# Binder design against a Planctomycetota hydrogenase maturation protease

A loop phenylalanine, lying near a helical methionine and flanked by glutamates, marks this site on a hydrogenase maturation protease from Planctomycetota. All structures and outcomes here are computed, and none has been tested experimentally.

Target sequence: MTVHSPTGSGVISRPKVIGVGNRCRCDDGAGFAVIERIRARRPHLCVVEASGEGASLMELWKPGDEVVLVDAVRSGSAPGRIHRLDALRERIPSGFFHYSTHAFSVAEAIEMARALDLLPSRLIVYGIEGANFSAGTEMSPDVTNAVETLVDRILAEFEDQANTVIESTEVSHA

Starting minibinder, 69 residues: VELAVRRALAAPDPRREGRAYERRTFDRLDRRIAAGKVPESERAENERLIRKEFDVFYAELNRKLRERN

The two are predicted to dock like this:
């Protein structure tokens, strides 16, 4: 087996996907469903499950990580709608994670990390609009379909980063 | 918060270490505001968020300390 670190001593960005949710709350399992599918398709990609307790969220990344975070949301949009926010370029709207069962929310943790300069080098936040957050284990059909779509989008997030680096190093300045 | 609690428990005086960690966190916010990286108008909200974080931290620290007894 050949394990090659990059030849230069440059910073190694480590892709990471954090799925936030609760398997006992129907559509609130969507983040975990995304993680399961990513693990099956890209077993070397670092994936993490989180309960959504925001106080521990910042401990799940390092400053150099490139993070995609997935959570179910209830913002009034149609079930299965996929929301995307680049947390380094924009603030998380106060109503984005309106439905919250945690003492310290994901949005609050991200905003605190921003103020303290503790965000990772990239943080993309995806929200899947849920229809049903009642007790139970089944996701609704619209959310299940969105999970499949989002897996493809997340994998593309990391391929775009790799392509950008390769193009800058080997081909030409665009 | 879990790593922060573990670090505090490793100190000779975990509660004192927790208070020092809290102070350093507020000091970090103060320095970033002074450097113009965080607007002064956002100080109160960011302090509120830090206090919420430390409420969770102290609850967990105290729970772990009770488990030692």
């Amino acid at each position: 087996m050949t394990v090659h670190s990059p030849t230069g001593s440059g910073v190694i960005s480590r892709p990471k996907v954090i799925g936030v949710g609760n398997r006992c709350r129907c559509d609130d399992g969507a983040g975990f469903a995304v993680i399961e599918r990513i693990r099956a398709r890209r077993p070397h990609l670092c994936v993490v499950e989180a309960s959504g307790e925001g106080a521990s969220l910042m401990e799940l990344w390092k400053p150099g990580d490139e993070v995609v975070l997935v959570d179910a949301v209830r913002s009034g949009s149609a079930p299965g709608r996929i929301h995307r926010l680049d947390a380094l370029r924009e603030r998380i709207p106060s109503g984005f994670f309106h439905y919250s069962t945690h003492a310290f929310s994901v949005a609050e943790a991200i905003e605190m990390a921003r103020a303290l300069d503790l965000l990772p080098s990239r943080l993309i936040v995806y929200g899947i609009e849920g229809a049903n957050f009642s007790a139970g284990t089944e996701m609704s059909p619209d959310v299940t379909n969105a999970v499949e779509t989002l897996v493809d989008r997340i994998l593309a997030e990391f391929e775009d980063q790799a392509n950008t680096v390769i193009e800058s190093t080997e081909v030409s300045h665009a | 918060v879990e790593l922060a609690v573990r670090r505090a428990l490793a100190a000779p005086d975990p509660r004192r270490e927790g208070r020092a960690y809290e102070r350093r966190t507020f000091d970090r916010l103060d320095r970033r505001i002074a450097a113009g990286k965080v607007p002064e108008s956002e100080r109160a909200e960011n302090e509120r968020l830090i206090r919420k974080e430390f409420d969770v931290f102290y609850a967990e620290l105290n729970r772990k300390l009770r488990e030692r007894n």

The binder's N-terminus meets target Ala55 and Glu59, its second helix reaches target Ala115 through Asp117, and its third crosses target Phe104, Glu108 and Met112. Every replacement is in the binder.

1. Aspartate in place of both Asn46 and Glu53 ranks far lower than the start. In the third helix, Asn46 rests on target Ala115, and Glu53 on target Ala55, Phe104 and Met112. The mutant cannot be placed reliably. Added charge at 46 or shorter reach at 53 could be responsible.

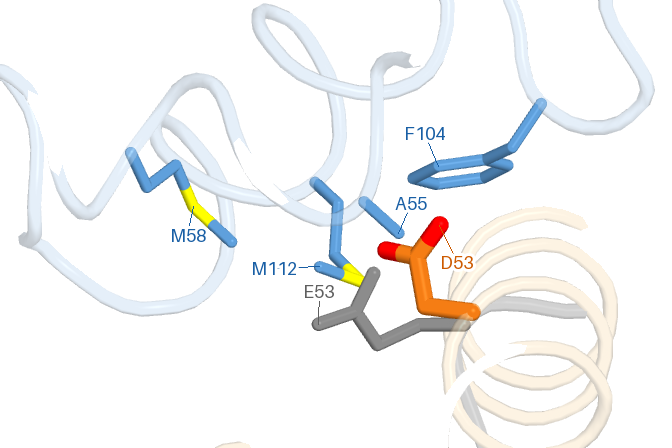
Aspartate (orange) in place of Glu53 (gray), overlaid on the earlier pose, with target Ala55, Met58, Phe104 and Met112 (blue). Only one of the repeated predictions is pictured each time, with dashes for its possible hydrogen bonds; the discussion ignores those that don't recur across predictions.

2. Arginine in place of Leu49 is predicted to bind much more weakly. This third-helix leucine nestles among target Phe104, Glu108, Glu111 and Met112. Arginine forms a salt bridge with Glu108 but leaves Phe104, the binder shifts, and its Lys52 loses bonds to target Ala103 and Glu108. The new charge pair apparently cannot make up for the disturbed fit.

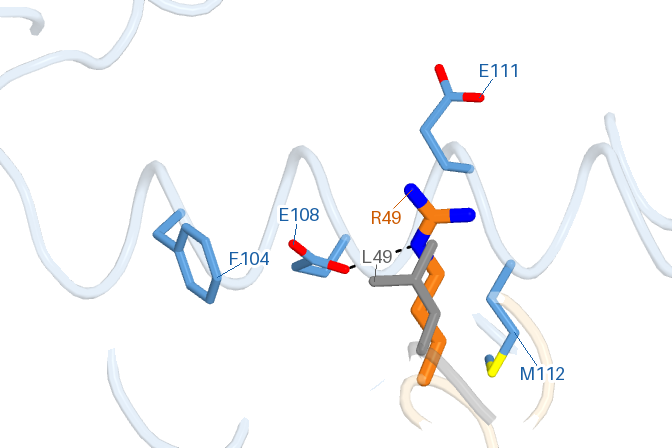
Arginine in place of Leu49, with target Phe104, Glu108, Glu111 and Met112.

3. Tyrosine in place of Arg32 is computed to be strongly unfavorable. From the second helix, arginine hydrogen-bonds to the backbone of target Ala115 and lies along Ala115, Leu116 and Asp117. No dependable pose emerges with tyrosine, whose rigid ring probably cannot follow this helix end as arginine does.

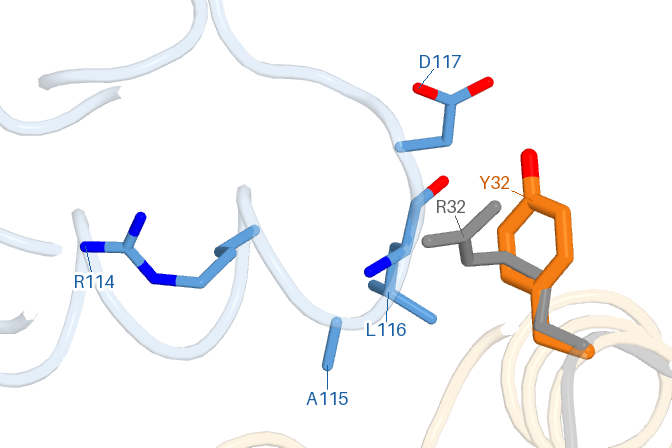
Tyrosine in place of Arg32, overlaid on the earlier pose, with target Arg114 through Asp117.

4. With valine in place of Arg28, predicted binding is greatly reduced. This second-helix arginine leans on target Leu116 and hydrogen-bonds to the backbone of Leu116 and Asp117. Valine's short side chain offers no such bonds, which may explain why the binder's position becomes uncertain.

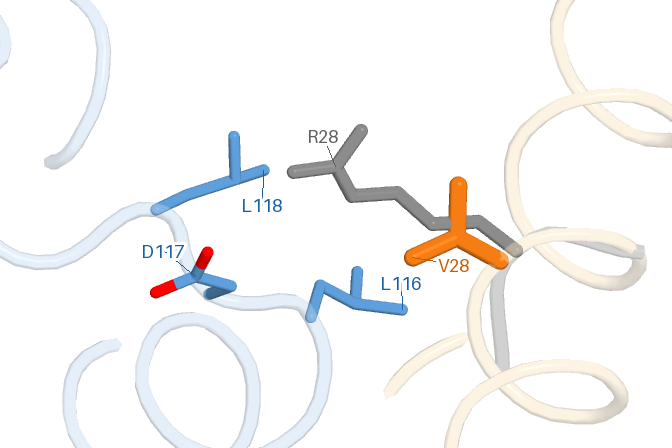
Valine in place of Arg28, overlaid on the earlier pose, with target Leu116, Asp117 and Leu118.

5. Proline in place of Val1, with arginine in place of Leu3, is predicted to bind more tightly. At the N-terminus, proline stays against target Ala55 but gives up valine's backbone hydrogen bonds to Ala55, Ser56 and Glu59. In the first helix, Arg3 keeps leucine's contacts with target Glu59 and adds a hydrogen bond to its backbone. That bond, positive charge near a glutamate, or a stiffer terminus may help, but neither replacement is tested alone. Both carry forward into the best design so far.

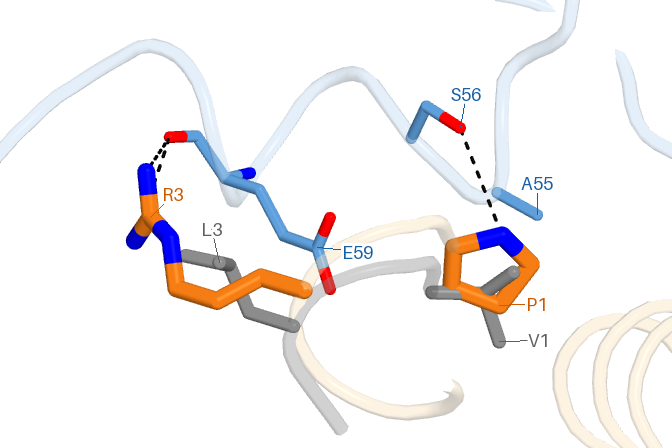
Proline in place of Val1 and arginine in place of Leu3, with target Ala55, Ser56 and Glu59.

6. Proline in place of Glu2, with glutamine in place of Leu49, ranks far below the best design so far. Proline, which lacks an amide hydrogen, only grazes target Gly54, and binder positions 2 and 4 lose their backbone bonds to target Glu59. Glutamine retains target Glu108 and Met112 but loses Phe104 and Glu111, while binder Glu45 ends up near the like-charged Glu108. Either replacement could account for the drop.

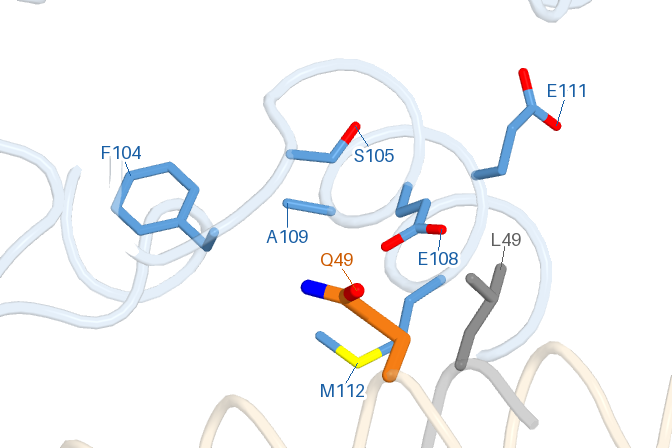
Glutamine in place of Leu49, with target residues including Phe104, Glu108, Glu111 and Met112.

7. Glutamate in place of Arg32 and threonine in place of Glu53 are together computed to be highly unfavorable. In the best design so far, Arg32 also forms a salt bridge with target Asp117, so reversing its charge may bring repulsion. Threonine may fall short of target Phe104 and Met112. The mutant has no trustworthy pose, and the effects cannot be separated.

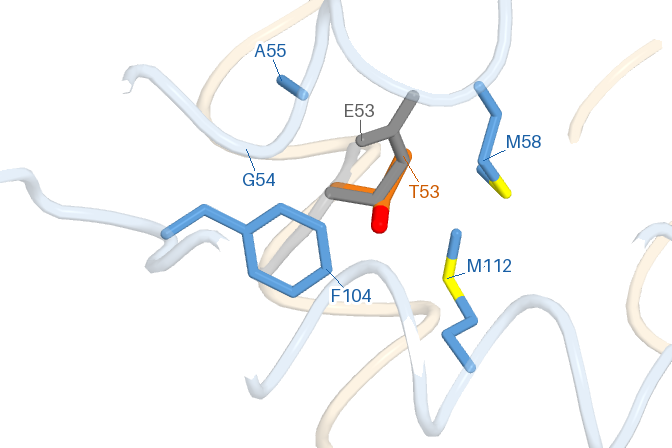
Threonine in place of Glu53, overlaid on the earlier pose, near target Ala55, Met58, Phe104 and Met112.

8. Lysine in place of Arg28 is predicted to bind more weakly. It preserves the packing and hydrogen bond at target Leu116 but misses the Asp117 backbone. Binder Leu49 and Val56 also lose touch with target Phe104 and Ala55, respectively. Charge alone seems insufficient where arginine's broad guanidinium group spans neighboring backbone oxygens.

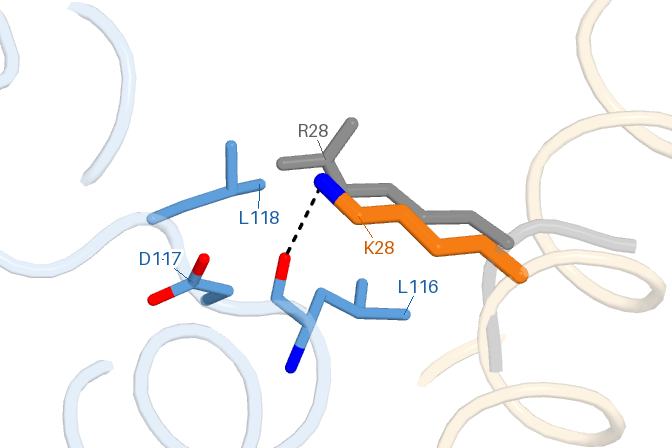
Lysine in place of Arg28, with target Leu116, Asp117 and Leu118.

9. With proline in place of Arg28 and lysine in place of Ile50, predicted binding is sharply reduced. No reliable arrangement is found. Proline removes the arginine's hydrogen-bonding group and may distort the second helix, while lysine puts charge where third-helix Ile50 touches the nonpolar target residues Met112 and Leu116. Both could contribute.

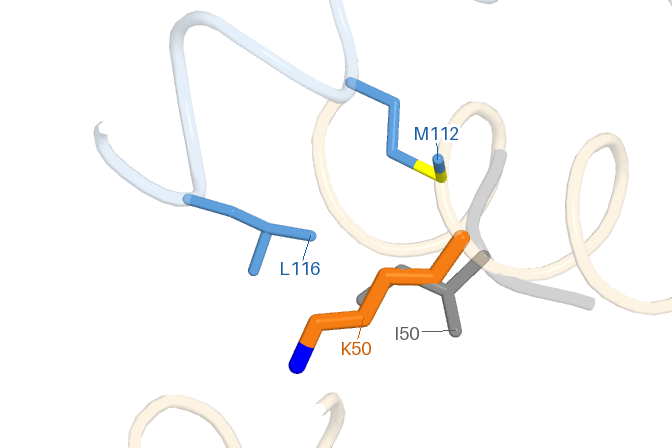
Lysine in place of Ile50, overlaid on the earlier pose, with target Met112 and Leu116.

10. Alanine in place of Glu2, with phenylalanine in place of Lys52, ranks lower. Alanine keeps the backbone bond to target Glu59. In the third helix, phenylalanine sits against target Ala103 and Phe104 but forfeits lysine's hydrogen bond to the Ala103 backbone and salt bridge with Glu108. Packing also thins at binder positions 49, 53 and 56. The contacts point toward position 52, though no mutant isolates it.

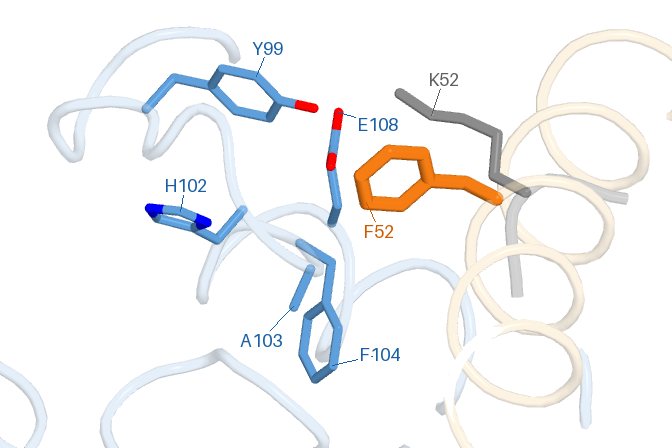
Phenylalanine in place of Lys52, with target Tyr99, His102, Ala103, Phe104 and Glu108.

11. Glutamine in place of Leu49, now alone, is predicted to bind far more weakly. The binder adopts another pose, in which glutamine makes no consistent contact with the target. A polar amide seems a poor match for the surface that leucine covers around target Met112.

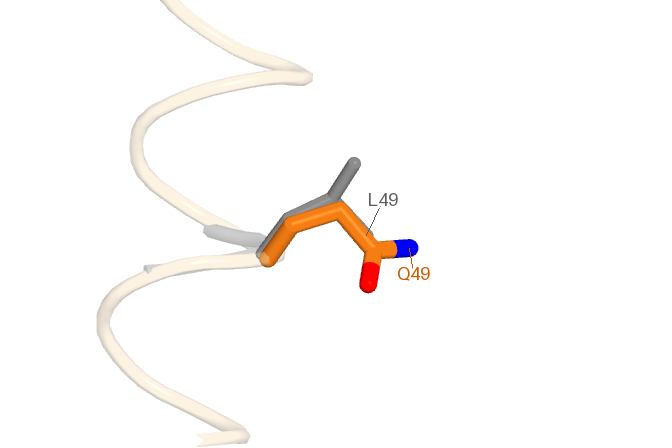
Glutamine in place of Leu49, with the old binder overlaid on the new pose and no target residue close enough to draw.

12. Lysine in place of Arg32, with alanine in place of Val56, ranks much lower. The binder's placement is again uncertain. Lysine keeps the charge but may not reproduce arginine's fit along target Ala115 through Asp117, and alanine trims a third-helix side chain that touches target Ala55. Their separate costs are unknown.

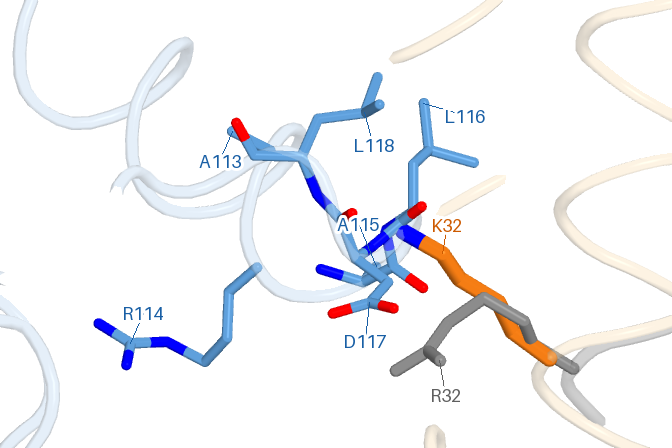
Lysine in place of Arg32, overlaid on the earlier pose, with target Ala113 through Leu118.

13. Isoleucine in place of Leu49 is computed to be very unfavorable. Leucine's seat among target Phe104, Glu108, Glu111 and Met112 gives way to an unresolved pose, so no new contacts explain the result. Since isoleucine is similarly hydrophobic but branches nearer the backbone, shape probably matters too.

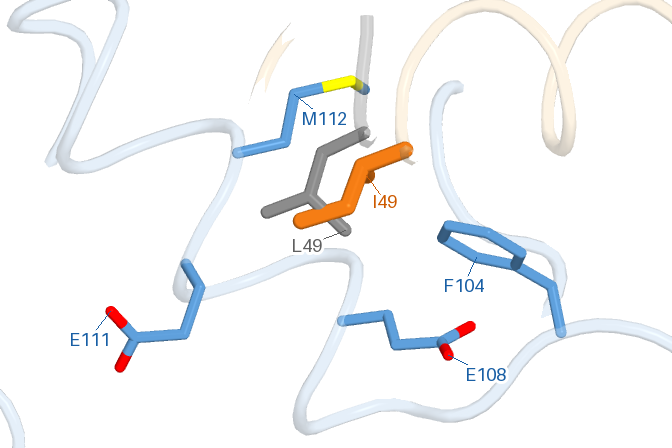
Isoleucine in place of Leu49, with target Phe104, Glu108, Glu111 and Met112.

14. With tryptophan in place of Glu42, predicted binding is greatly reduced. Early in the third helix, glutamate forms a salt bridge with target Arg91. Tryptophan instead lies against target Arg91 and Arg114, suggesting that this basic patch favors an opposite charge over aromatic bulk.

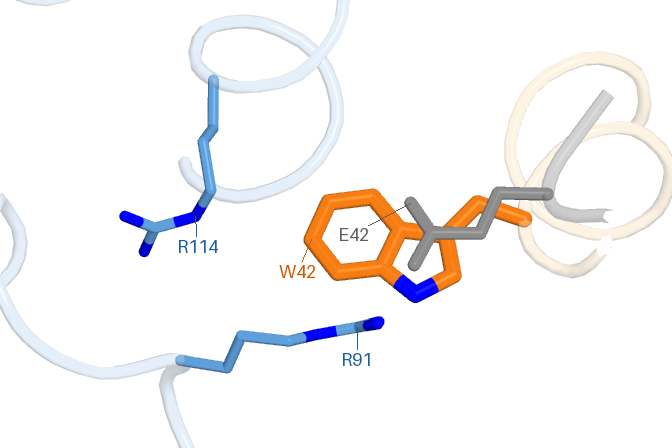
Tryptophan in place of Glu42, with target Arg91 and Arg114.

15. Tryptophan in place of Arg32 ranks far lower. The binder docks differently, and position 32 leaves target Ala115 through Asp117 for Arg23 and Thr137. As with tyrosine, a large ring appears unable to stand in for arginine at the helix end.

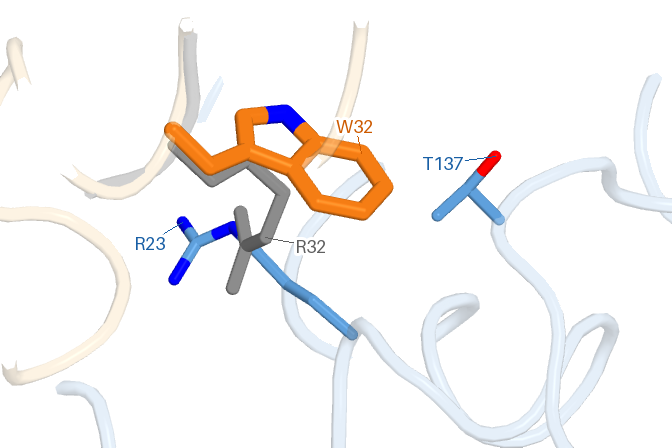
Tryptophan in place of Arg32, with the old binder overlaid on the new pose, beside target Arg23 and Thr137.

16. Tyrosine in place of Glu53 is predicted to bind more tightly. It keeps glutamate's contacts with target Ala55, Phe104 and Met112 and also reaches Met58. An aromatic ring plausibly suits this nonpolar patch better than a carboxylate, consistent with the lower-ranked pairs that put short, polar residues here. Binder Leu49 loses contact with target Phe104, and binder Ile50 with target Leu116, but the replacement is kept.

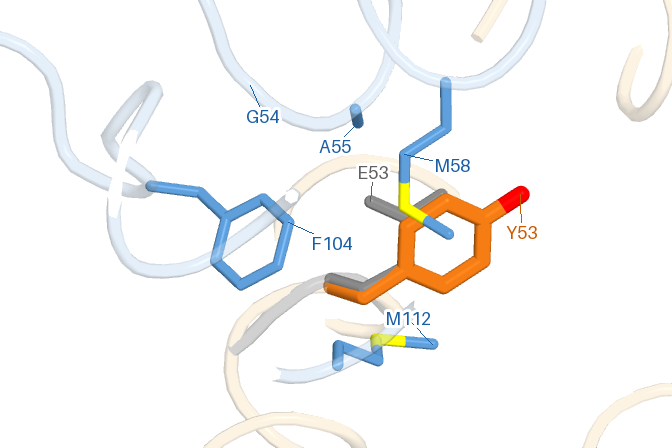
Tyrosine in place of Glu53, with target Gly54, Ala55, Met58, Phe104 and Met112.

The best design overall carries Pro1, Arg3 and Tyr53. It ranks far higher than the start, and its interface is predicted with confidence.

Final sequence: PERAVRRALAAPDPRREGRAYERRTFDRLDRRIAAGKVPESERAENERLIRKYFDVFYAELNRKLRERN

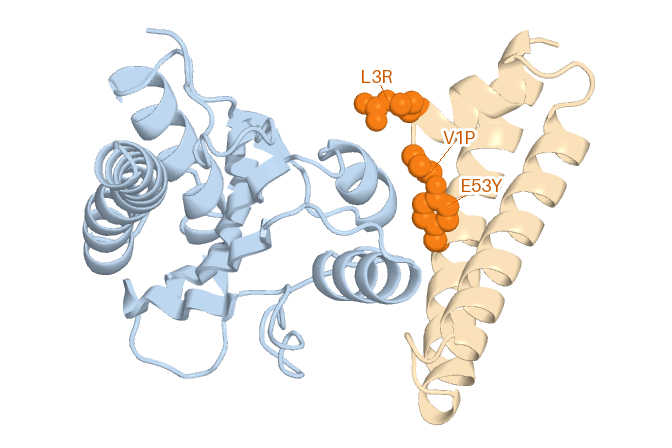
The final complex, with the target pale blue, the binder pale orange and side chains that differ from the start as orange spheres.

The predictions favor a nonpolar center: binder Tyr53 against target Ala55, Met58, Phe104 and Met112, with leucine specifically at 49 and Ile50 alongside. Around it, they favor arginines at 28 and 32 to bond with the target backbone from Ala115 to Asp117, glutamate at 42 facing target Arg91, and probably lysine at 52 facing target Glu108. Binder Pro1 and Arg3 are favored as a pair, with the backbone of positions 2 to 4 bonding to target Glu59. They argue against polar or beta-branched residues at 49, aromatic rings at 32 or 42, and shorter side chains at 28. Proline at 2, charge at 50 and short polar residues at 53 also look risky, though these appear only in paired replacements.